User: The target is a TonB C-terminal domain-containing protein from Mucilaginibacter, or possibly one domain of it: MRKPLLVLLLLSFVITAKAQQNNKPTDAVPGQSQNTNQETEPEPPGGIDVFMKYMKKLDNRLYNGAQTGKVTLSFVVEKDGSLTGYKIAHSLNNEADGIAIQVVKDYNQKWKPAMKNGQPVSAEYTISAPFGID

The starting nanobody is: EVQLVESGGGVVQPGGSLRLSCAASGFTFSDYLMYWYRQAAGIERELIASIFRSGSTNYVDSVKGRFTISRDNSENTMYLQMNSLRAEDTGLYYCARQDPDPDDEDGDHLYWGQGTLVTVSS

This is the structural model for those sequences.
Amino acid sequence: MRKPLLVLLLLSFVITAKAQQNNKPTDAVPGQSQNTNQETEPEPPGGIDVFMKYMKKLDNRLYNGAQTGKVTLSFVVEKDGSLTGYKIAHSLNNEADGIAIQVVKDYNQKWKPAMKNGQPVSAEYTISAPFGID
Amino acid sequence: EVQLVESGGGVVQPGGSLRLSCAASGFTFSDYLMYWYRQAAGIERELIASIFRSGSTNYVDSVKGRFTISRDNSENTMYLQMNSLRAEDTGLYYCARQDPDPDDEDGDHLYWGQGTLVTVSS
Repeated sequence: MRKPLLVLLLLSFVITAKAQQNNKPTDAVPGQSQNTNQETEPEPPGGIDVFMKYMKKLDNRLYNGAQTGKVTLSFVVEKDGSLTGYKIAHSLNNEADGIAIQVVKDYNQKWKPAMKNGQPVSAEYTISAPFGID
Repeated sequence: EVQLVESGGGVVQPGGSLRLSCAASGFTFSDYLMYWYRQAAGIERELIASIFRSGSTNYVDSVKGRFTISRDNSENTMYLQMNSLRAEDTGLYYCARQDPDPDDEDGDHLYWGQGTLVTVSS
């Protein structure tokens, strides 16, 4: 009847459990399997697909403007998974830009930091948030 | 079971004030983005205010400066303080909770209360 909100809060739970489900095929070994690459990119909790769906849903609900387009937002994923240094790289308008920042902040789970030679490092991350478009 | 129960609606004169409450149960209230919607007769429900888990807020222009959304996570309650009420504020006011189901791409399913009626008339 009611869906368990635990599942709906994939932010925290998908990462810990669902890494082994369908879409995280691979190699979703904690510590991420060793392809020959010594560097990995930062990841949001629950993976990028879950994060982007969450962001699109909230952006569309919260946005009241008529102008459509994208906001490009960058920030630093720190070694401890916290996010700092938010910057708007491509603006749509003040309302959309503010929503994009706030929605990412409200996603409020620690990100998986970038790794270099097995050690977490700070790395910049950039996303595009759609407003009124697919 | 998620339940949202609004209260505090009533009849007020233009320029008056009301404070609405939304009592929440059946979930961890502090984990959710919460909303106030309103519905005038013959119109779709409209989002008027939202409050993030952090306490940050967002308002539609028609209520900015007059309405204040707030939350008390220790009481599992969200509030809407409505000041300088106008006739066009008349309607049924709903609290709603985000449903973060990622599989619902086209429309967010929200959990709704039953609503509380606000009538602004002399």

Where do they meet?

Model: At a mostly helical site, around target residues V50 to N64 and Q102 to Q109. Both chains are numbered sequentially, without an antibody scheme. Every structure and binding outcome here is a computational prediction, not a measurement.

Binder residues Y35, L47, Q98, D108 and L110 surround the target's R61, while F52 and R53 in CDR2 meet the area around the target's D106.

User: The first candidate swaps L to F at position 33 and Y to L at position 111. What happens?

Model: Computed binding goes down sharply. L33 in CDR1 rests against the target's L58, while Y111 in CDR3 has no lasting contact. The candidate cannot be placed reliably on the target, and neither swap can be blamed alone.

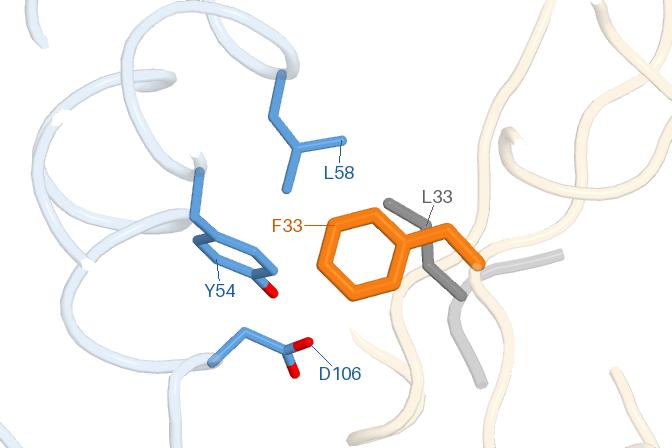
L to F at position 33 near target Y54, L58 and D106, with the old side chain gray, the new one orange and target residues blue. These views use one predicted model apiece and draw its polar contacts as dashes; a bond that most other predictions lack is treated as absent in the text.

User: What about D to L at position 101 with L to Y at position 110?

Model: This CDR3 pair is predicted to be harmful. Originally, D101 grazes the target's K57 and L110 lies against its R61. The new arrangement is too uncertain to show why.

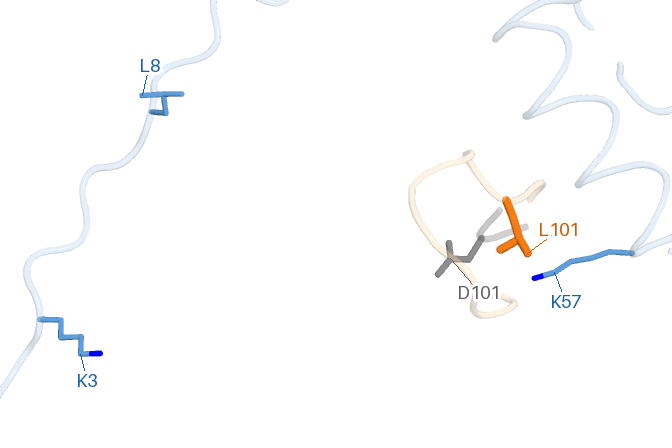
D to L at position 101, with target K3, L8 and K57.

User: And D to W at position 108 with L to G at position 110?

Model: Computed binding falls steeply. Binder D108 holds the target's R61 through a salt bridge and a backbone hydrogen bond, with L110 alongside. No dependable complex emerges, plausibly because the arginine loses both a countercharge and a nonpolar neighbor.

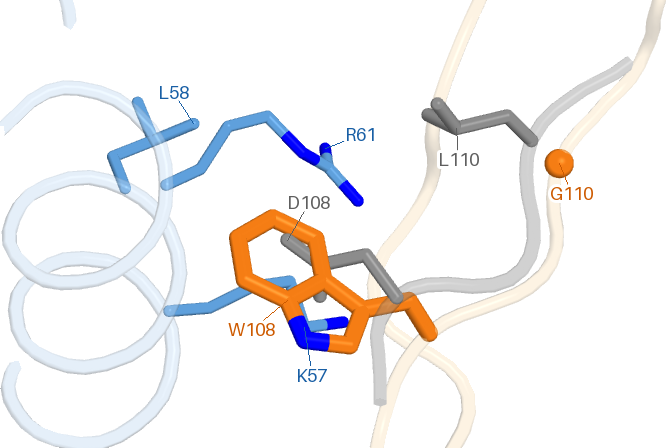
D to W at position 108 and L to G at position 110, laid onto the earlier pose, with target K57, L58 and R61.

User: How about L to K at position 33 with Y to G at position 35?

Model: These CDR1 swaps are predicted to be very harmful, leaving no clear binding geometry. Glycine removes the ring that lies against the target's R61 and hydrogen-bonds to it. Lysine puts a charge where leucine meets the target's nonpolar L58. Either could hurt.

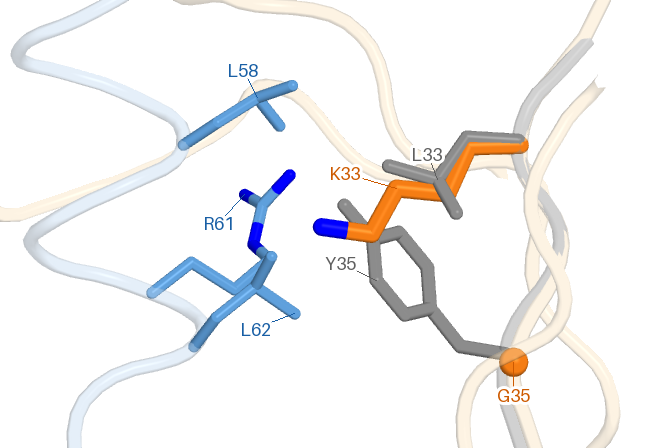
L to K at position 33 and Y to G at position 35, laid onto the earlier pose, with target L58, R61 and L62.

User: Suppose Y to G at position 35 comes with S to P at position 54?

Model: Computed binding drops a long way, and the placement is uncertain. S54 in CDR2 only brushes the target's Q102, so losing Y35's hold on target R61 is a likely cause, though proline could also distort the loop.

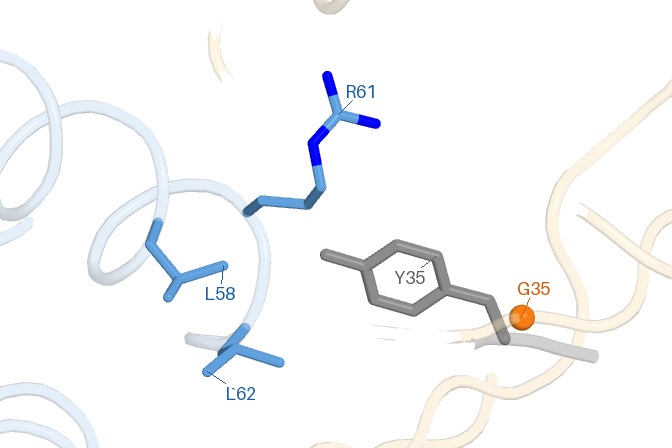
Y to G at position 35, with target L58, R61 and L62.

User: What does F to I at position 29 do?

Model: It is predicted to be helpful, and this candidate becomes the working design. Neither side chain at this CDR1 position keeps contact with the target. The binder shifts its seating, so the effect may be indirect.

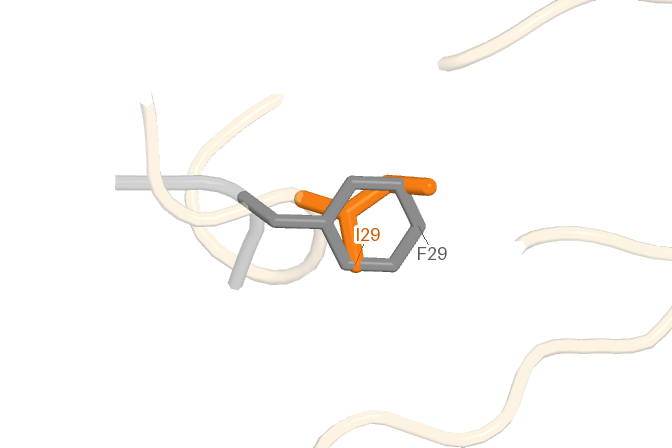
F to I at position 29, with the old binder laid onto the new pose.

User: From there, what about L to Y at position 33?

Model: Computed binding goes down heavily. L33 now fits against the target's L58 and D106, whereas tyrosine yields no trustworthy fit. This spot may need a compact nonpolar side chain, consistent with the candidates carrying phenylalanine and lysine.

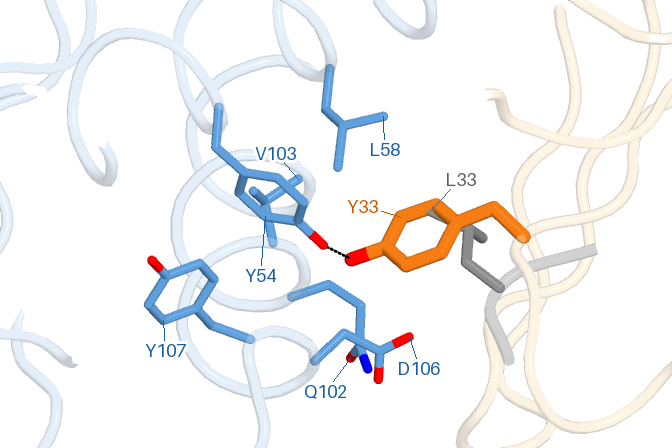
L to Y at position 33, with target Y54, L58, Q102, V103, D106 and Y107.

User: And L to H at position 33 with Y to P at position 35?

Model: The pair is predicted to be very harmful. It replaces the side chains touching target L58, D106 and R61, and no convincing complex remains. Proline may also disturb the binder's strand, but the effects cannot be separated.

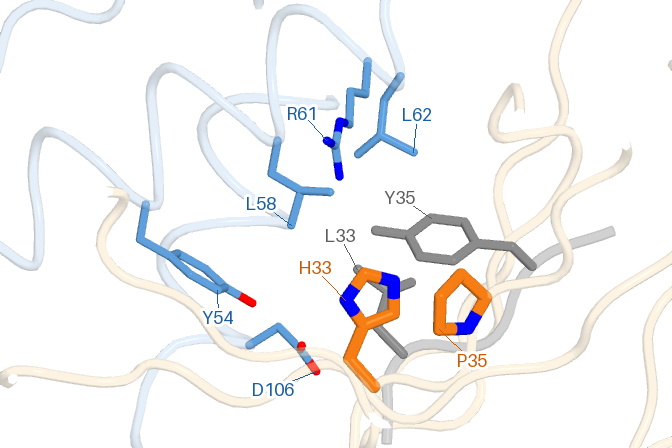
L to H at position 33 and Y to P at position 35, with target Y54, L58, R61, L62 and D106.

User: What follows from R to P at position 53?

Model: A large fall in computed binding. R53 touches the target's N108 and grips its D106 with a salt bridge and hydrogen bonds involving both backbones. Proline has neither the charge nor a backbone NH, which may explain why the candidate finds no definite placement.

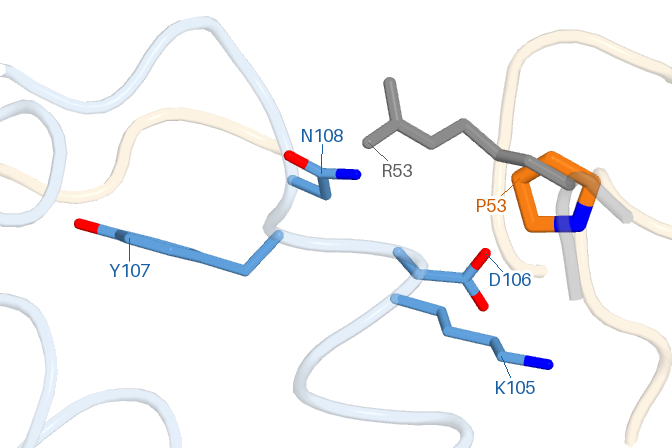
R to P at position 53, with target K105, D106, Y107 and N108.

User: And F to M at position 52?

Model: That is predicted to be strongly harmful. F52 nestles among the target's L62, Q102, V103 and D106. Methionine's contacts cannot be assigned with confidence, but a flexible chain probably fills this patch less well than a flat ring.

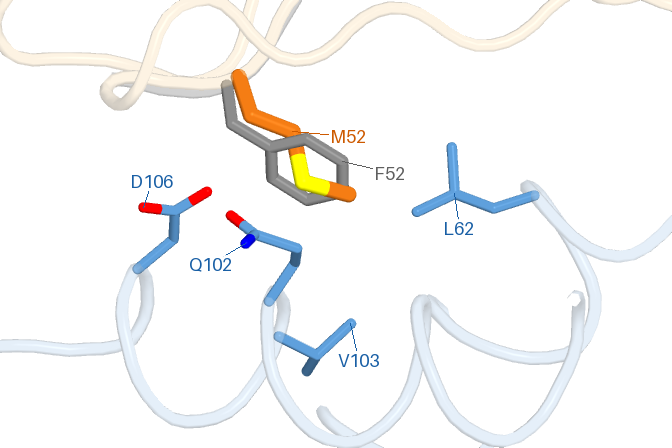
F to M at position 52, with target L62, Q102, V103 and D106.

User: What about N to H at position 58 with P to F at position 100?

Model: Computed binding goes up greatly, making this the working design. In CDR2, H58 keeps asparagine's hydrogen bond to the target's L62 backbone, adds one to its E95, and leans on its L62, E95 and I99. In CDR3, P100 hardly reaches the target's Q109, whereas F100 covers its V50 and Y54, a hydrophobic surface suited to a ring.

Elsewhere, binder Q98 gains contact with target L58, while F52 leaves target V103 and R53 loses its salt bridge. Either swap, or both, could drive the gain.

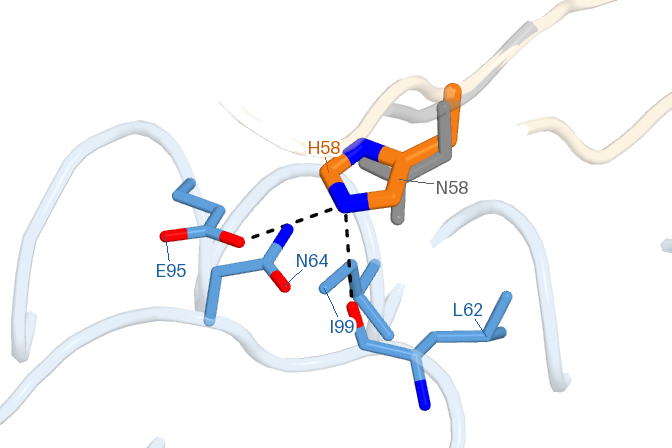
N to H at position 58, with target L62, N64, E95 and I99.

User: How does L to I at position 110 fare?

Model: It is predicted to be harmless, with no real gain, so the working design keeps leucine. Both isomers lie against the target's R61, apparently doing the same job.

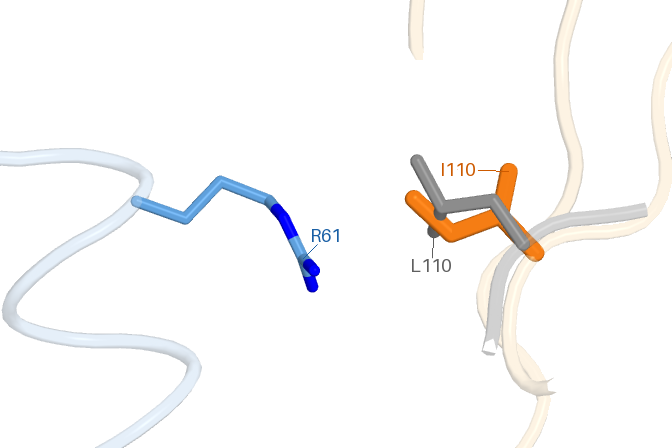
L to I at position 110, with target R61.

User: And F to T at position 52 with H to Q at position 58?

Model: Computed binding goes far down. T52 still touches the target's Q102 and D106 but misses its L62. Q58 retains only the contact with target I99, losing histidine's hydrogen bonds. Uncovering L62 from both positions may account for the drop.

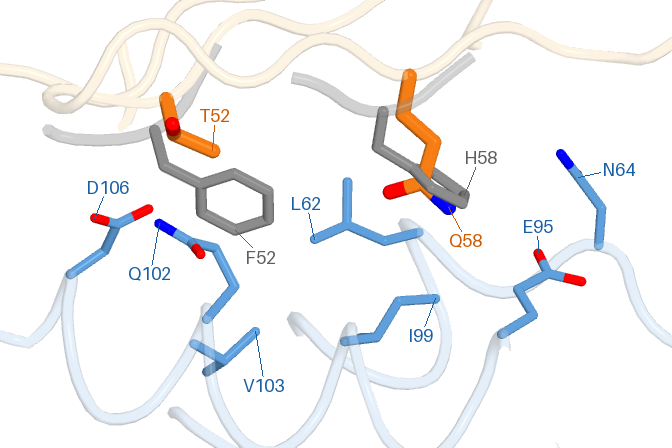
H to Q at position 58 and F to T at position 52, with target L62, N64, E95, I99, Q102, V103 and D106.

User: What about H to N at position 58 with H to V at position 109?

Model: Together they are predicted to be helpful, and both enter the working design. The restored N58 keeps the hydrogen bond to the target's L62 backbone but gives up its E95 and I99. Binder position 109, in CDR3, has no persistent contact before or after.

New hydrogen bonds join the backbones of binder D31 and L33 to target N108 and D106 respectively, and Y35 to target R61, though binder V60 and L110 lose contacts. A subtle resettling may explain the gain, which cannot be credited to one swap.

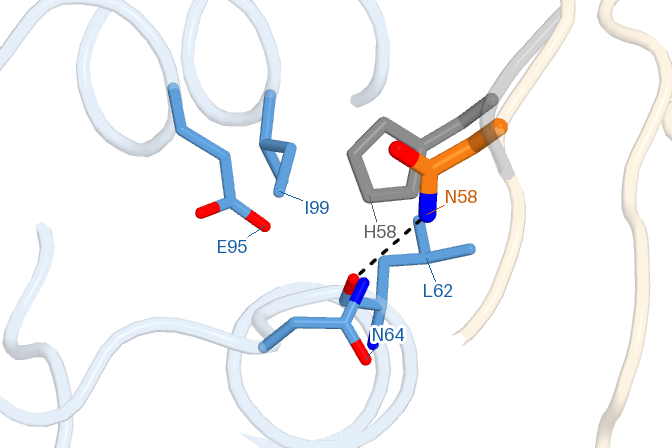
H to N at position 58, with target L62, N64, E95 and I99.

User: And Y to R at position 32 with Q to F at position 98?

Model: Computed binding declines sharply. Y32 in CDR1 skims the target's D106 and N108, while R32 holds no contact. In CDR3, F98 touches the target's Y54 and L58 as glutamine does, but loses the hydrogen bond to its R61. The binder shifts, and the hydrogen bonds from D31, L33 and Y35 vanish, apparently outweighing some regained packing and R53's restored salt bridge.

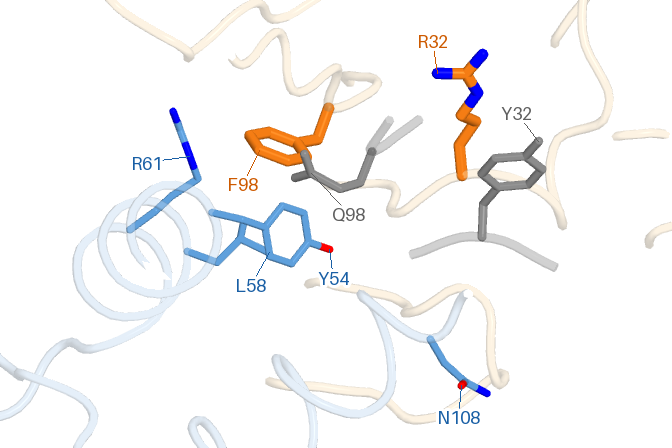
Q to F at position 98 and Y to R at position 32, with target Y54, L58, R61 and N108.

User: What does F to W at position 100 do?

Model: It is predicted to be harmful. Both rings contact the target's V50, Y54 and Y107, and tryptophan adds a hydrogen bond to Y107. However, binder L33 loses its backbone hydrogen bond, Q98 leaves target Y54, and the binder's own D106 leaves target K53. The larger ring may nudge these out of place.

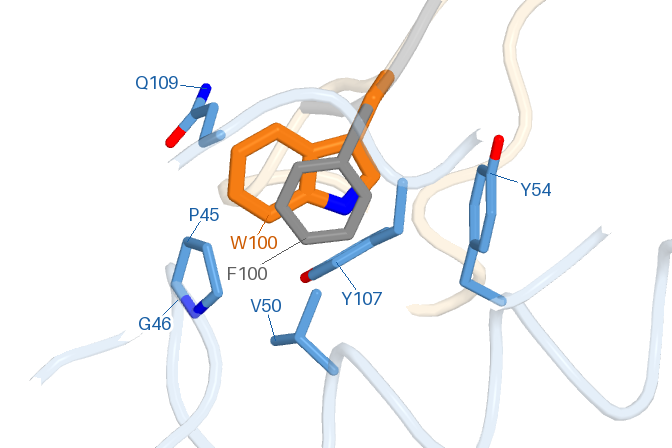
F to W at position 100, with target P45, G46, V50, Y54, Y107 and Q109.

User: Which design is best overall?

Model: The one carrying F to I at position 29, P to F at position 100 and H to V at position 109: EVQLVESGGGVVQPGGSLRLSCAASGFTISDYLMYWYRQAAGIERELIASIFRSGSTNYVDSVKGRFTISRDNSENTMYLQMNSLRAEDTGLYYCARQDFDPDDEDGDVLYWGQGTLVTVSS

Its computed binding is far above the start's, and its interface is modelled with confidence.

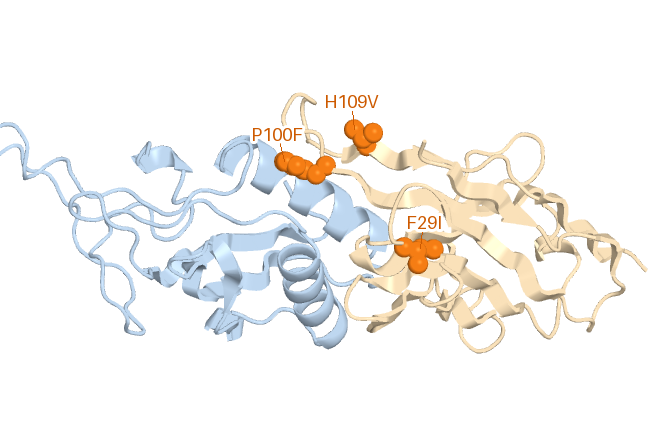
The final complex, with the target pale blue, the binder pale orange and side chains differing from the start as orange spheres.

User: So what does this target want from a binder?

Model: The predictions favor polar partners around the target's R61: hydrogen bonds from binder Y35, Y37 and Q98, and a salt bridge from D108, which joins the binder's D106 in pairing with target K57. They also favor phenylalanine at binder position 52, against target L62 and Q102, and at position 100, against target V50, Y54 and Y107. Binder L33 and R53 hold the target's D106, and N58 suffices for its L62 backbone.

They disfavor tyrosine at binder position 33, methionine at 52, proline at 53 and tryptophan at 100. Paired swaps also argue, less directly, against removing the polar groups at 35, 98 and 108.